Side-chain swaps in a minibinder for Arp2/3 complex subunit 5

The target is actin-related protein 2/3 complex subunit 5 from Basidiomycota.

Target sequence: MSASTAALSGTNFRRIDIDQYDEDRVDPSSLYHPDPRGPAQALAGAQEKDRTVRGLLQRGDVGSALKEVLREGEWPYGEDSVPETKQAKATALATVLSILNSTRSTDIPALVQQLDPSEQVTLMKYLYKAMENLGDTSGNVVLGWHEKLTEVAGIGCIVRVMSDRRRV

Starting minibinder sequence: MSKLQELVKKFGFDANVALLGVIEAAKANGYKSASGYQEFLNSLSEEELEKIYREAKKEVDKELEKYLREEQ

Backbone model:
């Protein structure tokens, strides 16, 4: 009786079940905020951030690496069907995973506390995407980050992820 | 496929809600680490996972209603 989800349904027309398959056939661009950057720009930007993050990680500066990859407006959120955009998103996800895997579990709380609310939301979007595409390396890493992020940012972060229509 | 990936497939859009519930239930059962949360998740029956999800969903729905009222 999550009658309260009626408000969610009001903001998400997928809950109008007159014709379930229509949501699968809706032009994806109408569901999500477009990325004003062109696909080549997004890819080049993701590749540059990957190089920057690798340098920061070599110096042990995980905090700056994390804020760099999560900076508002700078991560790729364009159309998945566009090849360069898809590549940009894969590059960005790999960059985030390299940071998550390079972090000692005891450092996670302090790192999350340094993030502003928009960075926290973006991190949670990447944790979800990581869970879809885990290699052999770490359900444990993702679980640890999710736990600490939720402790610091609260349930409100989950709600903001649900409301932010940009897709990593 | 790991139990975590199965959770994501099962709950889709609500996977973060389910995971919140699983971690909180794991803590209530004495687990203290990410590997412990994974062990706890692996131990759950389908029925137990659904119950955990429904409880967490109630809390998230309350927060979402509050958020939508405040945002206008």
């Amino acid at each position: 009786m999550s009658a309260s989800t009626a408000a969610l349904s009001g903001t998400n027309f997928r809950r109008i079940d007159i014709d379930q398959y229509d949501e699968d056939r809706v032009d994806p661009s109408s569901l999500y905020h477009p990325d004003p950057r062109g696909p080549a720009q997004a890819l080049a930007g993701a590749q540059e951030k990957d190089r920057t993050v690798r340098g920061l990680l070599q110096r042990g500066d995980v905090g700056s690496a994390l804020k760099e990859v999560l900076r508002e407006g700078e991560w790729p959120y364009g159309e998945d069907s566009v090849p360069e955009t898809k590549q940009a998103k894969a590059t960005a996800l790999a960059t985030v995973l390299s940071i998550l895997n390079s972090t000692r579990s005891t450092d996670i709380p302090a790192l999350v506390q340094q993030l502003d609310p928009s960075e926290q939301v973006t991190l949670m979007k990447y944790l979800y995407k990581a869970m879809e595409n885990l290699g052999d390396t770490s359900g444990n890493v993702v679980l640890g980050w999710h736990e600490k992020l939720t402790e610091v940012a609260g349930i409100g972060c989950i709600v903001r992820v649900m409301s932010d229509r940009r897709r990593v | 496929m790991s139990k975590l990936q199965e959770l994501v497939k099962k709950f889709g859009f609500d996977a973060n809600v389910a995971l919140l519930g699983v971690i909180e239930a794991a803590k209530a059962n004495g687990y203290k680490s990410a590997s412990g949360y994974q062990e706890f998740l692996n131990s759950l029956s389908e029925e137990e996972l659904e119950k955990i999800y429904r409880e967490a969903k109630k809390e998230v729905d309350k927060e979402l209603e509050k958020y939508l009222r405040e945002e206008q």

The structures described here are predicted, and every change in binding is a computational model's judgment of those structures rather than a measurement.

What happens when the starting binder takes K57→R + E59→I, both in helix 4?

Prediction: Modelled binding is essentially unchanged. Binder K57 has no lasting contact with the target, and arginine only grazes target M162. Binder position 59 brushes target I155 as either glutamate or isoleucine, so both sites seem too peripheral for these swaps to matter. The starting design remains the running best.

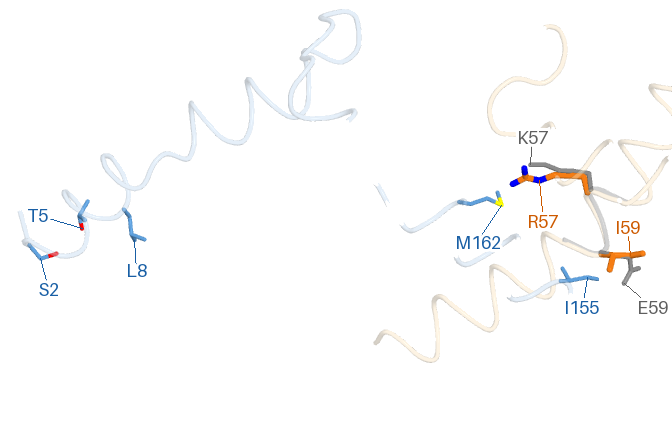
K57→R + E59→I near target I155 and M162, with old side chains in gray, new ones in orange and target residues in blue. Each close-up shows one of several predicted models, with close polar atoms joined by dashes; only those that persist from model to model count as bonds in the text.

What does N16→D + L20→H do in binder helix 2?

Prediction: This step is expected to enhance affinity. Like the asparagine before it, binder D16 rests against target M124 and I158 and hydrogen-bonds to target H146. Binder H20 keeps leucine's contacts with target I155 and I158 and also reaches T150. In binder helix 4, E59 replaces V60 against target I155, and E63 meets target G156.

Aspartate may be a better hydrogen-bond partner for the target histidine, and a polar ring may suit a patch that includes threonine, but neither swap is tested alone. Both are carried into the new running best.

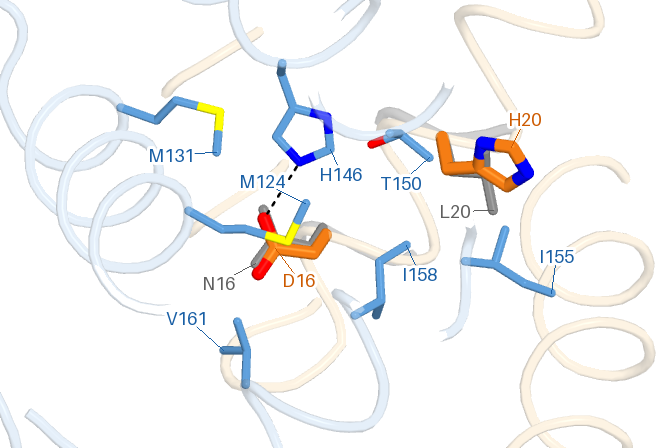
N16→D + L20→H with target M124, H146, T150, I155 and I158.

How does the binder fare with S35→T + Y37→A in helix 3?

Prediction: The pair is expected to hurt binding badly. Binder Y37 lies against target E147 and hydrogen-bonds to it, while the short alanine makes no stable contact. Binder T35 gains a hydrogen bond to target N140, but those from binder Q38 to target N140 and from binder D16 to target H146 disappear. Losing the tyrosine is a plausible main cost, and neither swap is kept.

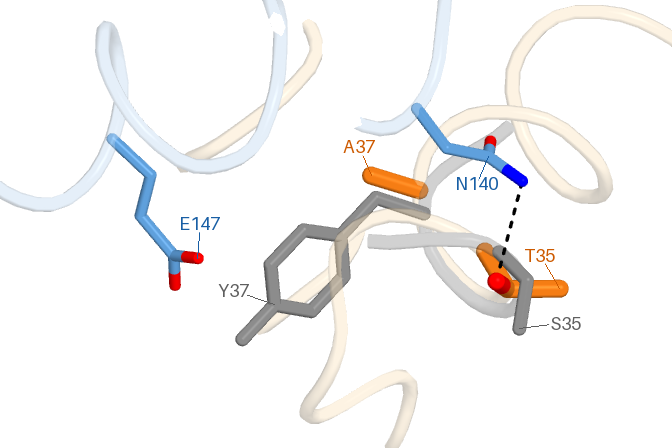
S35→T + Y37→A beside target N140 and E147.

What follows from A34→Y + Q38→R, also in helix 3?

Prediction: Predicted binding is greatly reduced. Binder A34 sits against target N140 and L143, and binder Q38 hydrogen-bonds to the first and touches the second. The new tyrosine contacts target G139 and N140 and hydrogen-bonds to the backbone of target M131, while the arginine forms a salt bridge with target D136.

Despite these new bonds, both positions let go of target L143, the binder shifts, and its helix 1 loses contacts with target M131 and L134. The larger side chains may not fit the earlier arrangement. The running best stands.

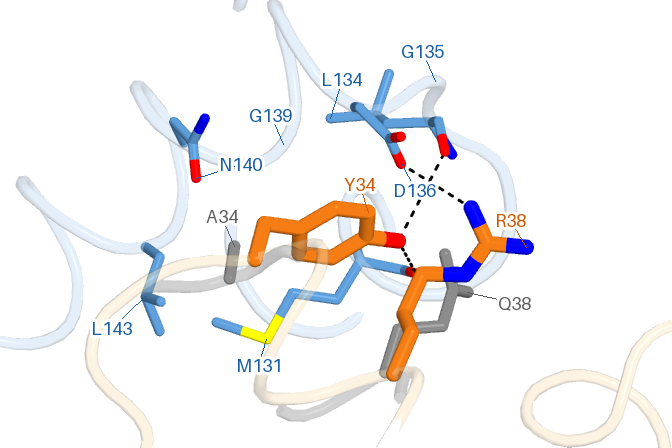
A34→Y + Q38→R near target M131, D136, N140 and L143, with the old binder laid onto the new pose.

What is the effect of A15→R + Q38→N, in binder helices 2 and 3?

Prediction: These swaps are predicted to be very harmful. Binder A15 nestles against target Y128, whereas arginine forms a salt bridge with target E132 and comes near the like charge of target R167. Binder N38 gives up glutamine's contacts with target N140 and L143 and only skims L134 and G135. The binder docks differently, which suggests that the new salt bridge comes at the expense of the original fit. The pair is dropped.

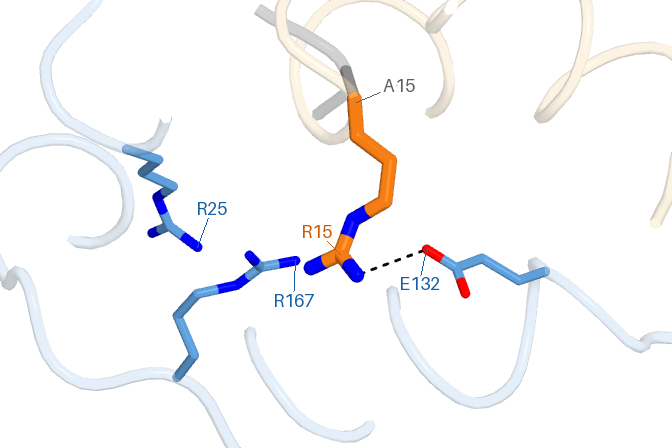
A15→R with target R25, E132 and R167, the old binder overlaid on the new pose.

How about Q5→F + Y37→K, in binder helices 1 and 3?

Prediction: This step is expected to reduce affinity sharply. Binder Q5 hydrogen-bonds to the backbone of target E132 and touches target L134. Phenylalanine leans on target M131 and E132, but its ring cannot supply that bond. Binder K37 trades tyrosine's hydrogen bond and packing with target E147 for a salt bridge.

Binder L4 also loses target L134 and L143, and binder V8 loses target Y128. Pairing charges is apparently not enough to offset these losses, and the running best is retained.

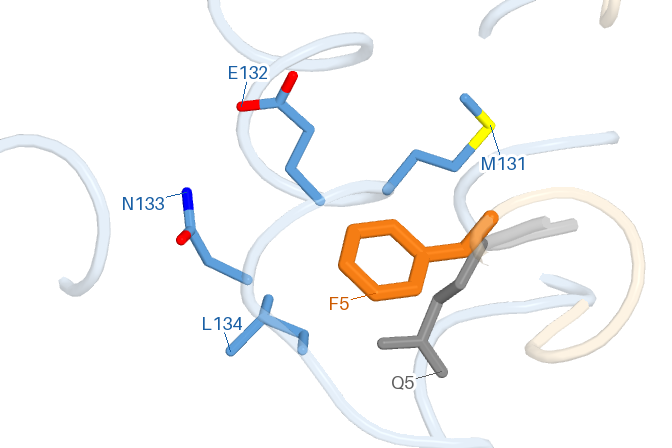
Q5→F alongside target M131, E132, N133 and L134.

What comes of F13→P + H20→A, in the binder's loop before helix 2 and in that helix?

Prediction: The pair is predicted to be harmless, with no clear gain. Binder F13 rests on target M162, whereas proline only brushes target Y128. Alanine at binder position 20 retains just faint contact with target H146, T150 and I158. This suggests that neither ring is essential, and it cautions against crediting H20 alone for the earlier improvement. The running best keeps F13 and H20.

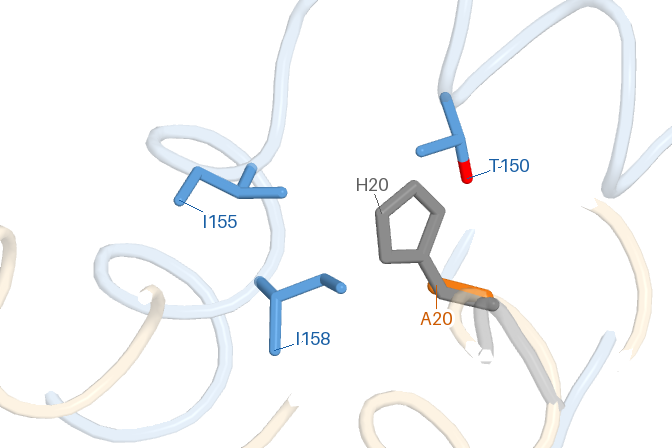
H20→A facing target T150, I155 and I158.

Where does F13→L + Y37→Q leave the binder?

Prediction: Predicted binding is reduced. In the loop, binder L13 only skims target Y32, Y128 and M162. In helix 3, binder Q37 lacks tyrosine's hydrogen bond to target E147 and hardly reaches that residue. Packing also fades between binder K27 and target E147, and between binder A34 and target L143. Since F13 was replaced without evident cost in the previous step, the tyrosine swap is the likelier cause. Neither is adopted.

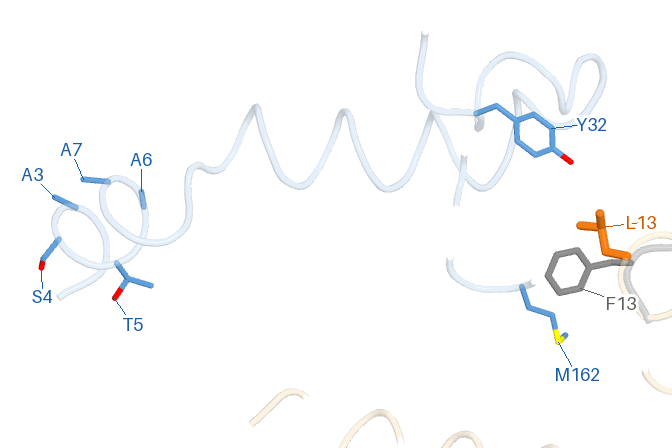
F13→L near target Y32, M162 and the stretch from A3 to A7.

What does the model make of V17→E + Y37→N, in binder helices 2 and 3?

Prediction: The combination is expected to hurt severely. The model cannot place this binder reliably, so there are no new contacts to interpret. Beforehand, binder V17 lightly touches target I158 and M162, and binder Y37 holds target E147. A charge beside those nonpolar residues and the loss of the tyrosine could both contribute. The running best stays as it is.

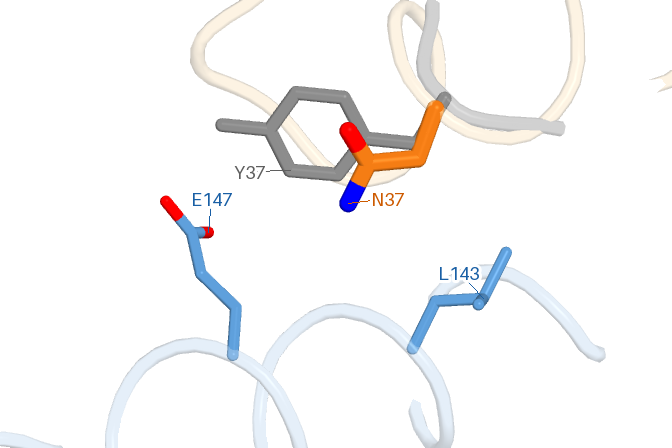
Y37→N with target L143 and E147, the variant laid onto the earlier design's pose.

What happens with S2→N + D14→E, both in binder loops?

Prediction: Predicted binding is improved. Binder S2 only grazes target L134, while the larger asparagine settles against it. Binder position 14 stays at the fringe of target M162 with either acid. Elsewhere, binder Y37 gains contact with target L143, binder Q5 moves its packing from target L134 to E132, and binder Q38 loses its hydrogen bond to target N140.

A closer fit at the binder's N-terminus may help, though these mixed changes do not clearly explain the gain. Both swaps join the running best.

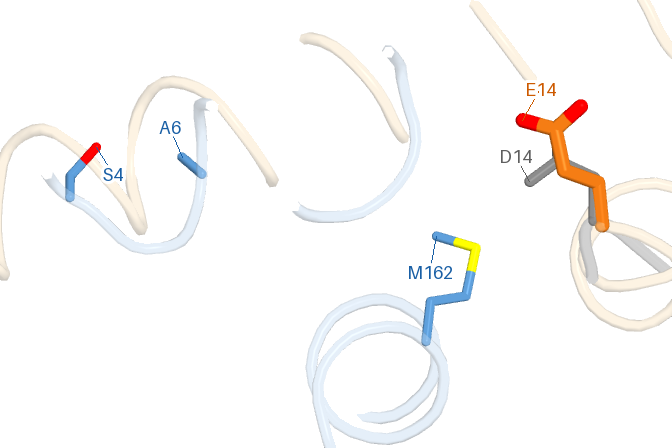
D14→E near target S4, A6 and M162.

How does Q5→S + G12→E play out in binder helix 1 and the loop after it?

Prediction: A large loss of affinity is expected. Serine gives up binder Q5's packing and hydrogen bond with target E132. The backbone of binder G12 hydrogen-bonds to target Y128, but glutamate there only brushes target Y128 and M162, and the binder adopts a different pose. Glycine allows backbone shapes that other residues disfavor, so the loop may need it, although the shorter residue at position 5 could also be responsible. Both swaps are discarded.

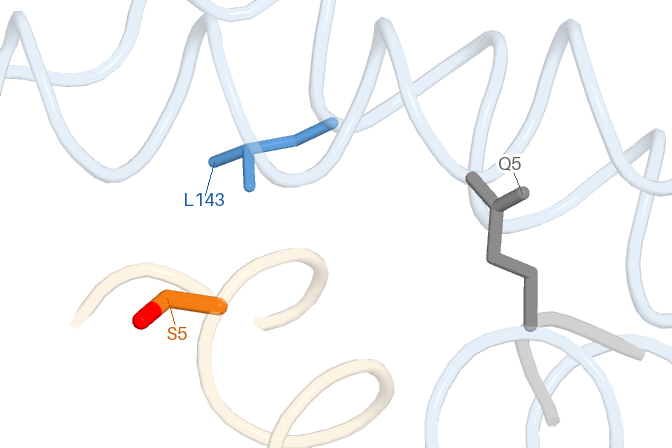
Q5→S with target L143, the old binder superimposed on the new pose.

What about F13→E + E14→D, side by side in the binder loop?

Prediction: Computed binding stays about the same. Binder E13 replaces phenylalanine's packing against target M162 with glancing contacts to target Y32, Y128 and M162. Position 14 returns to its original aspartate and remains marginal, and binder K27 loses its packing with target E147. These loop positions appear tolerant, but the running best keeps F13 and E14.

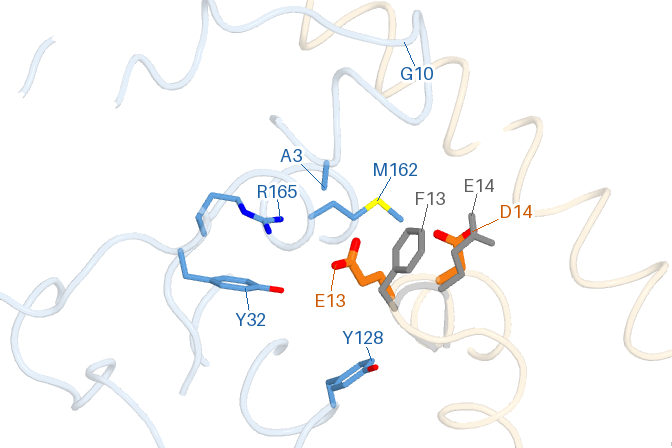
F13→E + E14→D among target Y32, Y128, M162 and R165.

What results from L4→R + E59→A, in binder helices 1 and 4?

Prediction: This step is predicted to be highly harmful. No dependable bound arrangement emerges, so only the old contacts offer clues. Binder L4 fits a nonpolar patch of target M131, G139, V142 and L143, while binder E59 touches target I155. Burying arginine's charge in that patch is probably the larger problem, since position 59 accepted isoleucine earlier. Neither swap goes forward.

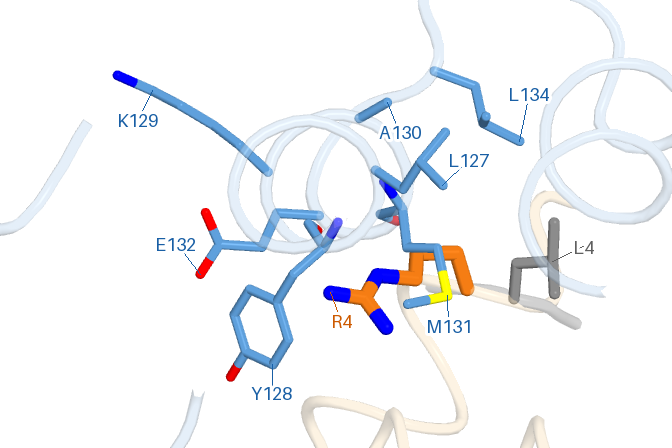
L4→R near target Y128, M131, E132 and L134, the variant placed on the earlier design's pose.

How does binder helix 2 respond to D16→L + H20→R?

Prediction: The swaps are expected to neither help nor hurt appreciably. Binder L16 keeps target M124, exchanges target I158 for Y128 and V161, and hydrogen-bonds to target H146 through its own backbone. Binder R20 still lies along target T150 and I155. Target Y128 loses its contacts with binder G12 and A15 but gains binder F13. New nonpolar packing may balance what is lost, and the running best is unchanged.

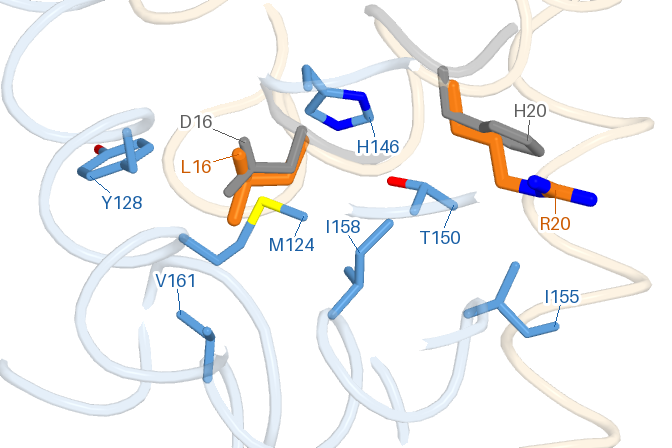
D16→L + H20→R with target M124, Y128, H146, T150, I155 and V161.

What does E59→Q + L64→K do in binder helix 4?

Prediction: Predicted binding is effectively unchanged. Binder Q59 touches target I155 more lightly than glutamate does. Binder K64 meets target V159 just as leucine does, perhaps using the nonpolar stem of its side chain while the charged tip stays in water. The pair is not carried forward.

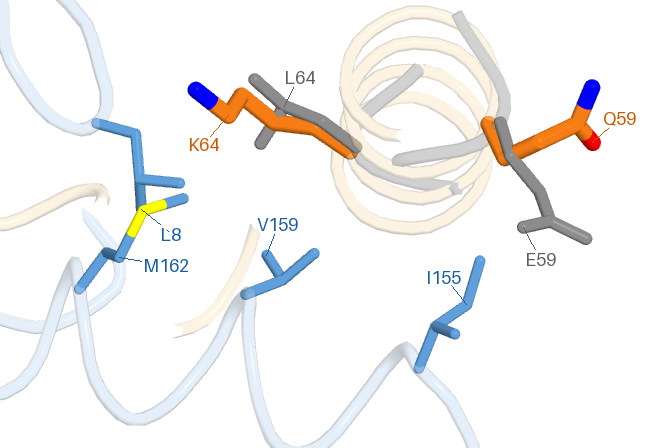
E59→Q + L64→K beside target I155, V159 and M162.

What is the outcome of D16→W + A34→W, in binder helices 2 and 3?

Prediction: The pair is expected to reduce affinity greatly. Binder W16 leaves target M124, I158 and the H146 hydrogen bond for target Y128, V161 and M162. Binder W34 contacts target M131, G139 and N140 but loses L143. The binder shifts, its N2 parting from target L134 and its L4 from target G139 and L143. As with tyrosine at position 34, a bulky ring may displace helix 1, though W16 could share the blame. Neither swap is kept.

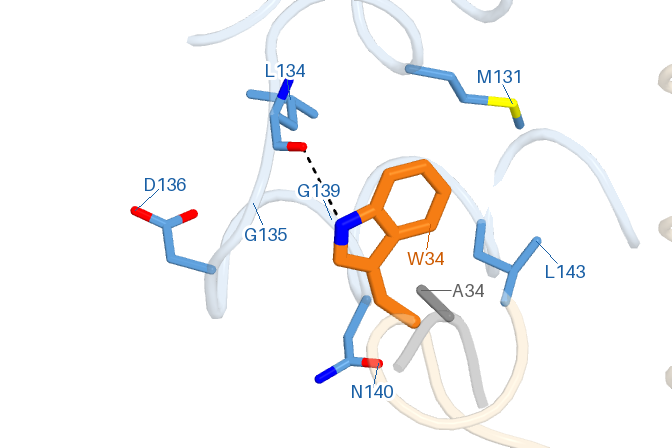
A34→W near target M131, G139, N140 and L143, with the old binder laid onto the new pose.

Which design comes out best overall?

The strongest predicted binder carries S2→N + D14→E + N16→D + L20→H. It is expected to bind better than the starting design, and its interface is modelled with confidence.

Final sequence: MNKLQELVKKFGFEADVALHGVIEAAKANGYKSASGYQEFLNSLSEEELEKIYREAKKEVDKELEKYLREEQ

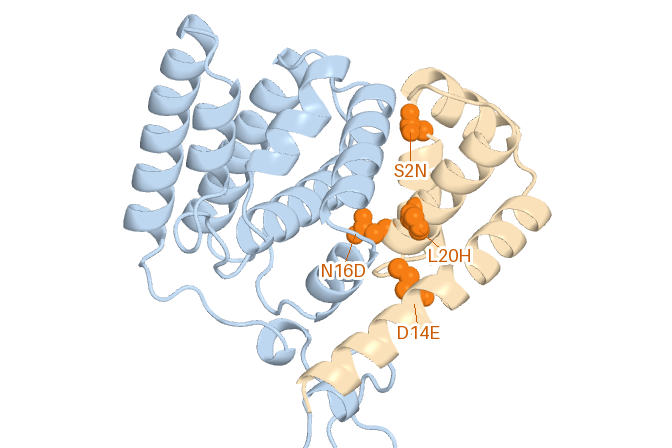
The whole final complex, with the target in pale blue, the binder in pale orange and the side chains that differ from the start as orange spheres.

What does this target want from a binder?

The predictions favor nonpolar side chains over target M131 and L143, supplied by binder L4, V8, L19 and I23. Beside them they favor tyrosine at binder position 37, which touches target L143 and hydrogen-bonds to target E147, while binder K27 forms salt bridges with target E147 and E151. Every step that replaces Y37 lowers predicted binding, although each includes a second swap, so the role of any single residue remains an inference.

They also favor keeping binder G12 and A15 small beside target Y128, binder A34 small beside target N140 and L143, and glutamine at binder positions 5 and 38. Around target H146, T150 and I155, binder D16 with H20 is preferred to the starting pair, though L16 with R20 does about as well. Binder N2 with E14 is likewise favored as a pair, while binder positions 13, 14, 20, 57, 59 and 64 allow some variety.

The predictions argue against a charge at binder position 4, a large ring at 34 and any of the tested substitutes for Y37. They also disfavor swaps that gain a salt bridge or hydrogen bond while pulling the binder out of its existing fit.